Target, a RidA family protein from Pseudomonadota: MLEAVRSVADYHTLDEAEVLIGYMDGAAGLTGARNMTRSYWHGWRNGAVDAGFVDPDEAQLELEIDFATLAEL

Starting nanobody (VHH): QVQLVESGGGLVQAGGSLRLSCAASGFTRSPIVMYWYRQAPGKEREWVAAIMVPSGITEYADSVKGRFTISRDNAKNTVYLQMNSLKPEDTAVYYCYVPQRGEYWGQGTQVTVSA

The predicted pose of the binder on its target:
Amino acid sequence: MLEAVRSVADYHTLDEAEVLIGYMDGAAGLTGARNMTRSYWHGWRNGAVDAGFVDPDEAQLELEIDFATLAEL
Amino acid sequence: QVQLVESGGGLVQAGGSLRLSCAASGFTRSPIVMYWYRQAPGKEREWVAAIMVPSGITEYADSVKGRFTISRDNAKNTVYLQMNSLKPEDTAVYYCYVPQRGEYWGQGTQVTVSA
């Protein structure tokens, strides 16, 4: 099981090119690929949530708060 | 309320260039990814390009690679599509698209490429 991304520091460990590809698939409503990387899966979940196919989970909400807190600095 | 406003479309000869803009406003959080799609008459809407707004990482459809460049100006919350070496096959209405707990589309801007 791939561990969810919950903080900005953890997000920066990901491969953003894979995040973008996953995001595009999730936002298109496509089924995620088997053996997907953590980076791809993170993107896919956020794309699916952003397009309205699934509800946000706890990790995504925590990450959103962390980004907002850092933007205040 | 969310608004996406495209501009920059027009009539151009094959081999020419156009630059499209999409200004985004009214989002409760900044978009993560902004897209360009297009729809030619009688065809389904097709994806053209995407950009991850914070980092600037991009992806393109094979049909436009090397000819089109997507970019952003984060200070203005605006995304651009530079279209070079235009072909009649690029004729379409071009749409800006943002997913954010729903699907948000602009009204579209017409691009017409004459032979």
């Amino acid at each position: 099981m791939l561990e969810a991304v919950r903080s900005v520091a953890d997000y920066h460990t990901l491969d953003e090119a894979e995040v973008l590809i996953g995001y595009m698939d999730g936002a298109a409503g496509l089924t995620g690929a088997r053996n997907m990387t953590r980076s791809y899966w993170h993107g896919w979940r956020n794309g699916a949530v952003d397009a309205g196919f699934v509800d946000p989970d706890e990790a995504q909400l925590e990450l959103e708060i962390d980004f907002a807190t850092l933007a205040e600095l | 309320q969310v608004q996406l406003v495209e501009s920059g479309g027009g009539l151009v000869q094959a081999g020419g260039s156009l630059r499209l803009s999409c200004a985004a406003s009214g989002f409760t959080r900044s978009p993560i990814v902004m897209y360009w799609y297009r729809q030619a008459p009688g065809k389904e809407r097709e994806w053209v390009a995407a950009i991850m707004v914070p980092s600037g990482i991009t992806e393109y459809a094979d049909s436009v690679k090397g000819r089109f460049t997507i970019s952003r100006d984060n200070a203005k919350n605006t995304v651009y599509l530079q279209m070079n070496s235009l072909k009649p096959e690029d004729t379409a209405v071009y749409y800006c698209y943002v997913p954010q707990r729903g699907e948000y589309w602009g009204q579209g801007t017409q691009v017409t490429v004459s032979a």

The site was mostly helical. On the target, Leu20, Tyr23 and Met24 formed a hydrophobic patch, with the acidic Glu16, Asp50 and Glu64 around it. The starting nanobody covered the patch with CDR1, CDR2 and framework Trp47, while its CDR3 backbone hydrogen-bonded to target Asp50. Numbering is sequential along each chain, not by an antibody scheme. All structures and binding outcomes here were computed, not measured in a laboratory.

The first step put arginine in place of Pro54 and glutamine in place of Ile57 in CDR2, and glycine in place of Arg101 in CDR3. It outperformed the starting design in silico and became the current lead. Pro54 had made no lasting contact, whereas arginine formed a salt bridge with target Glu64 and lay against Phe67, a plausible source of the gain. Gln57 added target Leu20 to its contacts with Glu16 and Ala17. Gly101 gave up target Pro56 but kept the backbone hydrogen bond to Asp50, although neighbouring Gln100 lost its own.

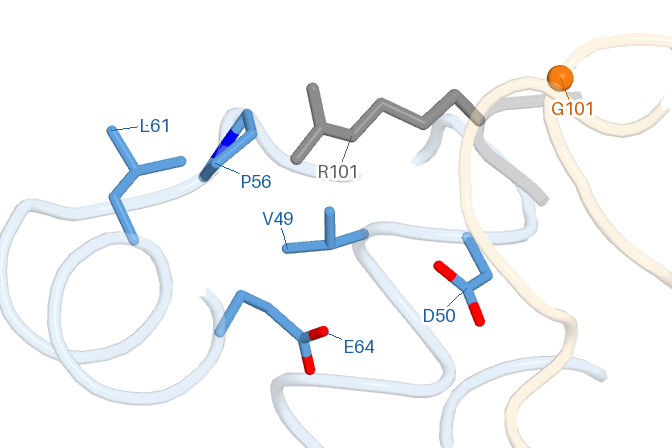
Glycine in place of Arg101 near target Asp50 and Pro56, with the old side chain gray, the new one orange and target residues blue, as in all close-ups. Here and below, any dashes link polar atoms that lie close in one sampled model; the description keeps to bonds found in a majority of the models.

Leucine in place of Glu59 in CDR2 came next, and underperformed the current lead by a wide margin in silico. The glutamate had rested against target Leu20, Ile21 and Met24, so leucine might have seemed a natural fit. Yet the variant could not be placed reliably on the target, and the contacts did not explain why.

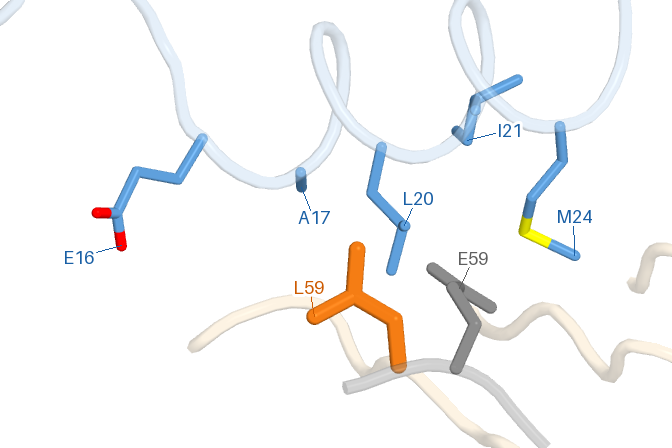
Leucine in place of Glu59, with target Leu20, Ile21 and Met24.

Step three combined histidine in place of Ile32 in CDR1 with asparagine in place of Gln100 in CDR3. The pair outperformed the current lead in silico and was carried forward. Isoleucine had touched target Tyr23 and Asn46. Histidine kept Tyr23 and hydrogen-bonded to Asp50 and Glu64, which no aliphatic side chain can do. Binder Asn100 and Gly102 also restored backbone hydrogen bonds to target Asp50, so either substitution could have contributed.

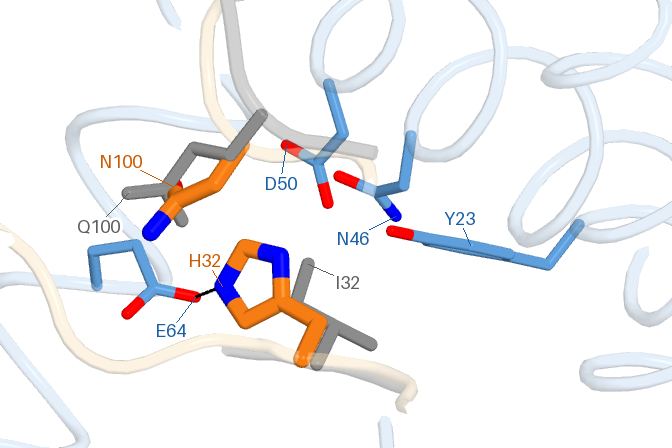
Histidine in place of Ile32 and asparagine in place of Gln100, with target Tyr23, Asn46, Asp50 and Glu64.

With glutamine in place of Tyr35 in CDR1, the design ran level with the current lead in silico and was not kept. The tyrosine had leaned on target Tyr23 and Met24, while glutamine only grazed Met24. Binder Met52 lost target Val19, but Tyr97 gained a hydrogen bond to the target's Ala27 backbone and Glu103 reached its Phe53. The ring at 35 appeared dispensable.

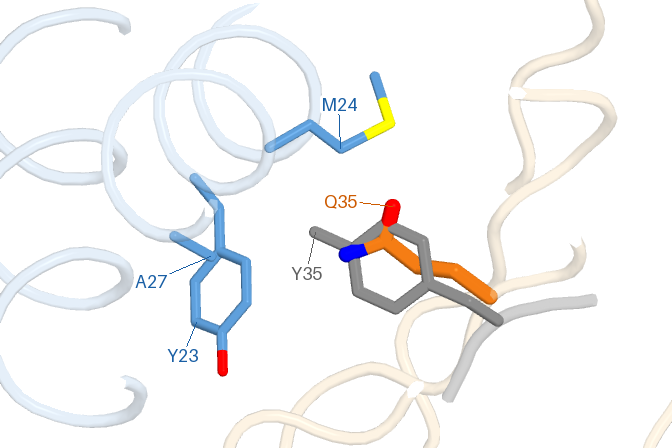
Glutamine in place of Tyr35, with target Tyr23, Met24 and Ala27.

The fifth step introduced isoleucine in place of Val33, aspartate in place of Glu59 and leucine in place of Gly102, one in each CDR. Together they underperformed in silico. Ile33 held target Tyr23 but lost Leu20, and Leu102 lost the backbone hydrogen bond to Asp50. Aspartate preserved the charge at 59 but, being shorter, merely brushed target Leu20 and no longer reached Ile21 or Met24. Any of these losses could have mattered.

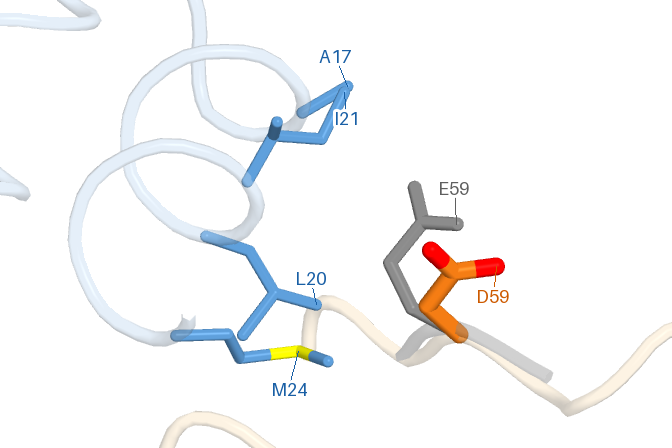
Aspartate in place of Glu59, with target Leu20, Ile21 and Met24.

Alanine in place of Tyr35, on its own, outperformed the current lead in silico and replaced it. The methyl group kept contact with target Met24, though not Tyr23. Around it, binder Tyr37 gained target Met24, Trp47 gained Ile21 and Ala50 gained Leu20, while Gln57 let go of Leu20. A small nonpolar residue probably let this face settle closer to the helix than either tyrosine or glutamine allowed.

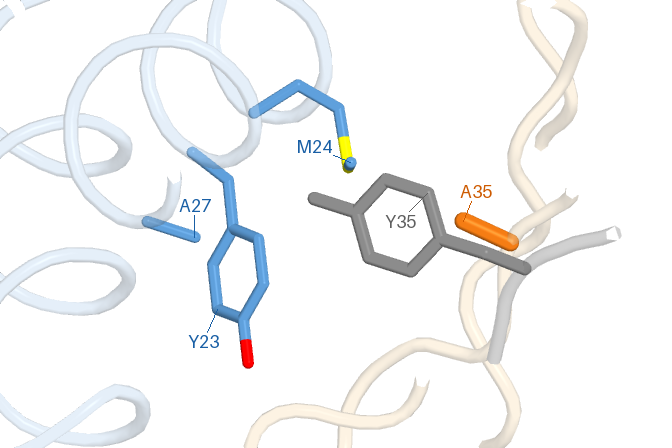
Alanine in place of Tyr35, with target Tyr23, Met24 and Ala27.

Step seven placed valine in place of Ile51 in CDR2, with lysine in place of Gly102 and arginine in place of Glu103 in CDR3. In silico this set outperformed the current lead, and it was adopted. Binder position 51 stayed marginal to the interface, and Lys102 lost the backbone hydrogen bond to target Asp50. Arg103 kept the glutamate's contacts with target Ala51 and Phe53 and added a hydrogen bond to the Ala51 backbone. That bond and the extra positive charge near an acidic surface may have helped, though neither was tested alone.

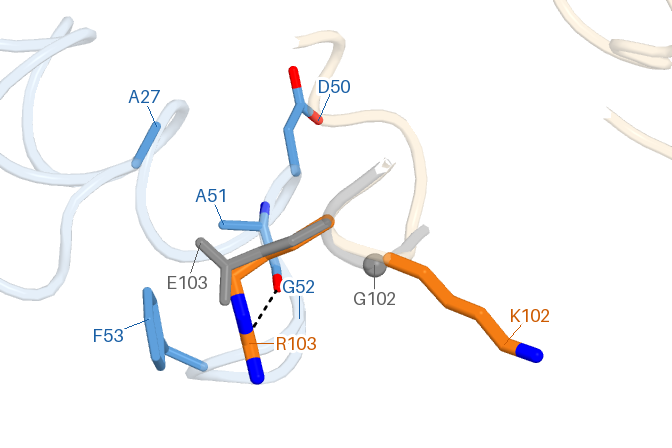
Arginine in place of Glu103 and lysine in place of Gly102, with target Asp50, Ala51 and Phe53.

Next came proline in place of Val33, glycine in place of Asn100 and asparagine in place of Lys102. This variant underperformed badly in silico, and no dependable complex emerged. In the current lead, Val33 sat against target Leu20 and Tyr23, and Asn100 bonded to the Asp50 backbone. Proline might have distorted CDR1, or glycine loosened CDR3, but these were only possibilities.

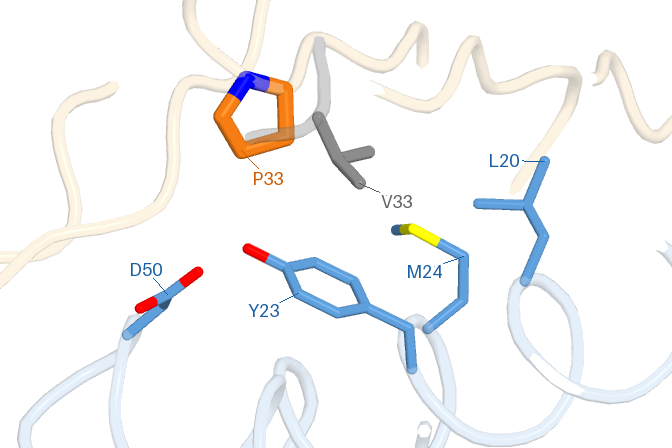
Proline in place of Val33, overlaid on the current lead's pose, with target Leu20 and Tyr23.

The ninth step used asparagine in place of Ala50 in CDR2, plus alanine in place of Pro99 and lysine in place of Arg103 in CDR3. It heavily underperformed in silico, with its position on the target left uncertain. Binder Ala50 had faced target Leu20 and Met24, an unpromising setting for an amide. Pro99 had nestled among target Tyr23, Ala27, Asp50 and Ala51 and presumably stiffened the loop. Lysine kept the charge at 103 but lacked arginine's broad hydrogen-bonding group.

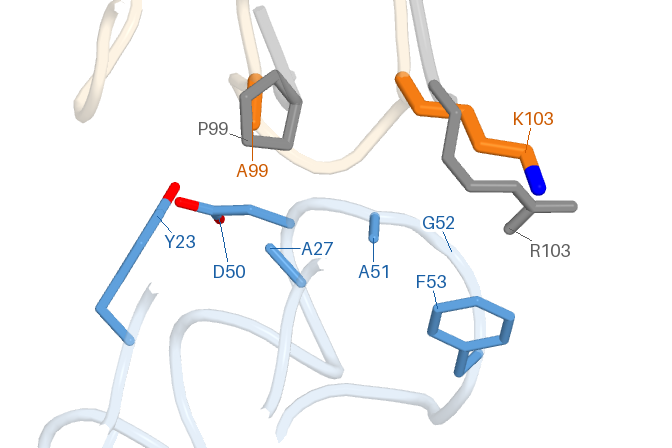
Lysine in place of Arg103 and alanine in place of Pro99, overlaid on the current lead's pose, with target Tyr23, Ala51 and Phe53.

Alanine in place of Val51, leucine in place of Gly101 and tyrosine in place of Arg103 followed, and greatly underperformed the current lead in silico. Binder position 51 still only skimmed target Leu20. Neither new CDR3 residue held on to the target, so the hydrogen bonds to the Asp50 and Ala51 backbones disappeared. Binder Tyr97 also lost target Met24 and Ala27, and His32 lost Glu64, suggesting that the disturbance spread beyond the substituted positions.

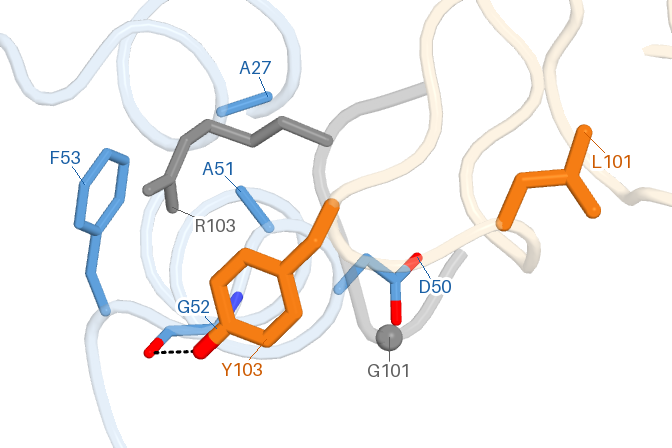
Tyrosine in place of Arg103 and leucine in place of Gly101, with target Asp50, Ala51 and Phe53.

Step eleven changed CDR2, with tyrosine in place of Arg54 and isoleucine in place of Thr58. The result underperformed in silico. Position 58 remained peripheral, but the uncharged tyrosine replaced neither the salt bridge to target Glu64 nor the contact with Phe67. Binder His32 also lost target Tyr23 and Glu64, so Arg54 may have been steadying that whole edge.

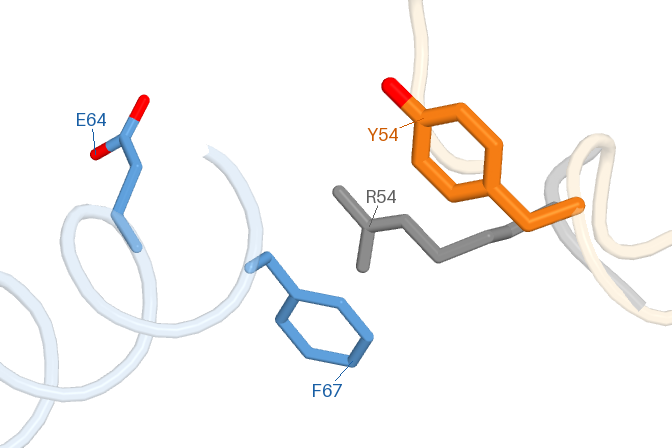
Tyrosine in place of Arg54, with target Glu64 and Phe67.

A single substitution at the base of CDR3, valine in place of Tyr97, underperformed the current lead in silico. Tyrosine had laid its ring against target Met24 and hydrogen-bonded to the Ala27 backbone. Valine, short and nonpolar, did neither. Binder Pro99 lost target Ala27, and Arg103 lost Phe53 and its bond to Ala51, implying that the tyrosine helped position the loop.

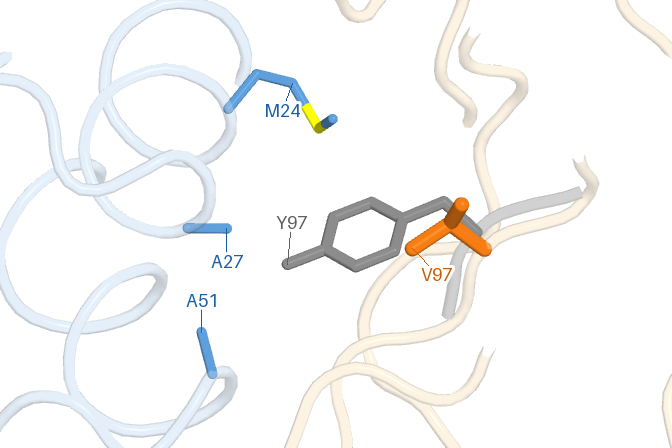
Valine in place of Tyr97, with target Met24, Ala27 and Ala51.

Step thirteen brought glutamate in place of Arg54, glycine in place of Ser55 and arginine in place of Gly101. In silico, the combination underperformed. Glu54 fell out of contact, as expected for an acid facing target Glu64, and binder His32 again lost its bond to that residue. Gly55 had no hydroxyl to bond with target Glu16. Arg101 preserved the backbone bond to target Asp50, making the CDR2 substitutions the likelier cause.

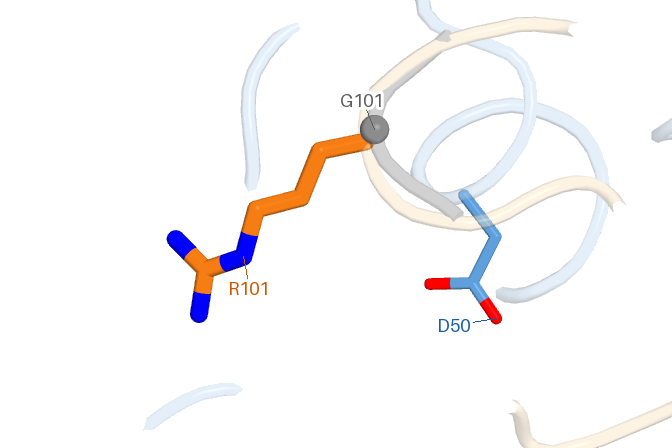
Arginine in place of Gly101, with target Asp50.

Phenylalanine in place of Val33, serine in place of Ala35 and leucine in place of Glu59 together underperformed by a large margin in silico. Phe33 added target Met24 to Leu20 and Tyr23, but binder Ser35, Tyr37 and Ala50 all lost Met24, perhaps held off by the bulky ring. Leu59 retained only target Leu20, losing Ala17 and Ile21. Since that leucine had already done poorly alone, the CDR1 substitutions could not be judged separately.

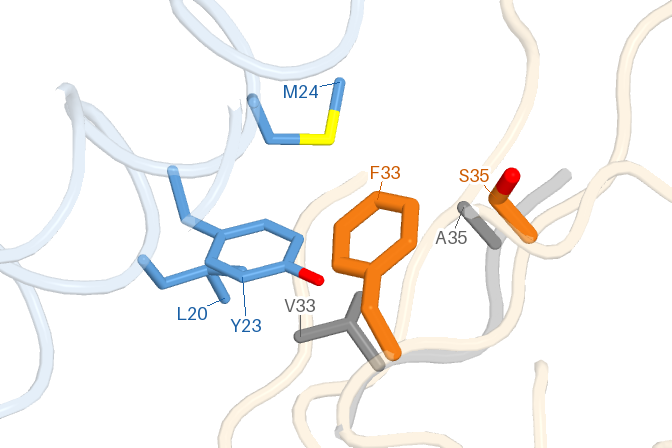
Phenylalanine in place of Val33 and serine in place of Ala35, with target Leu20, Tyr23 and Met24.

Step fifteen installed phenylalanine in place of His32, tyrosine in place of Ser55 and phenylalanine in place of Gly101. It underperformed severely in silico and yielded no trustworthy binding mode. Phenylalanine could not have reproduced histidine's hydrogen bonds to target Asp50 and Glu64, and the other rings may have crowded spots where small residues had bonded to Glu16 and Asp50.

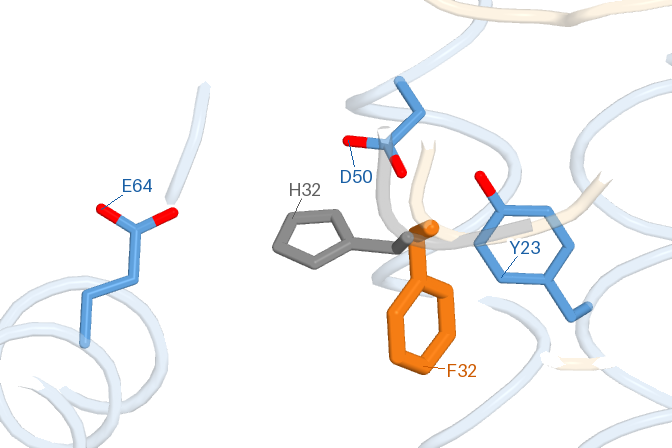
Phenylalanine in place of His32, with target Tyr23, Asp50 and Glu64.

Lysine in place of Ala50, valine in place of Ser55 and arginine in place of Lys102 made up step sixteen, which underperformed sharply in silico. The modelled placement was unreliable. Lysine would probably have pushed a long, charged side chain against target Leu20 and Met24, and valine would have removed the hydroxyl that bonded to Glu16. Position 102 had contributed little direct contact.

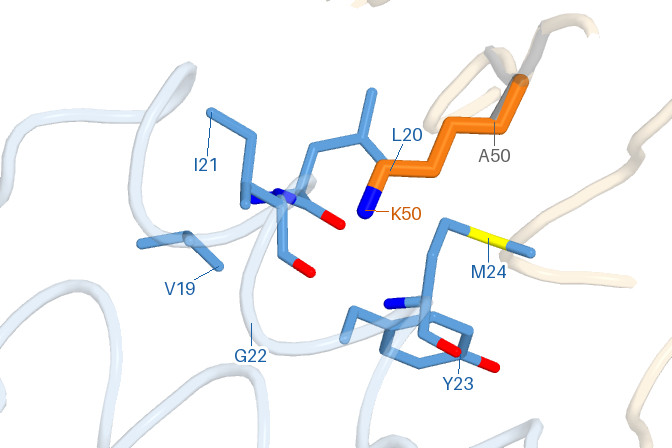
Lysine in place of Ala50, overlaid on the current lead's pose, with target Leu20, Ile21 and Met24.

The best design overall came from step seven and included the substitutions from steps one, three and six. It far outperformed the starting nanobody in silico, with a confidently predicted interface.

Final nanobody: QVQLVESGGGLVQAGGSLRLSCAASGFTRSPHVMAWYRQAPGKEREWVAAVMVRSGQTEYADSVKGRFTISRDNAKNTVYLQMNSLKPEDTAVYYCYVPNGKRYWGQGTQVTVSA

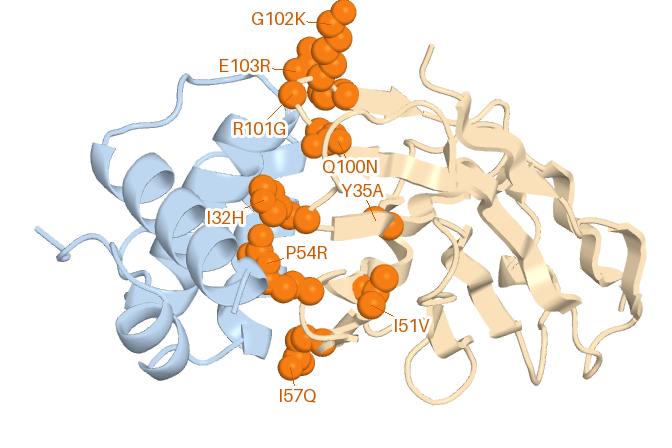
The whole final complex, with the target pale blue, the binder pale orange and side chains that differ from the start as orange spheres.

For this target, the predictions favored compact nonpolar binder residues over the Leu20, Tyr23 and Met24 patch: Val33, Ala35 and Ala50, surrounded by the larger Tyr37, Trp47 and Met52. At the acidic rim they favored hydrogen-bond donors and positive charge, with binder His32 meeting target Asp50 and Glu64, Arg54 meeting Glu64, and Ser55 meeting Glu16. In CDR3, they favored Tyr97 reaching target Met24 and Ala27, Pro99 beside Tyr23, the backbone of residues 100 and 101 bonding to Asp50, and Arg103 against Ala51 and Phe53.

The clearest things to avoid, each predicted from a single substitution, were leucine in place of Glu59 and valine in place of Tyr97. Evidence from combined substitutions also argued, less firmly, against bulky or polar residues at binder position 50, losing the positive charge at 54, and removing the hydrogen-bond donors at 32, 55 and 103.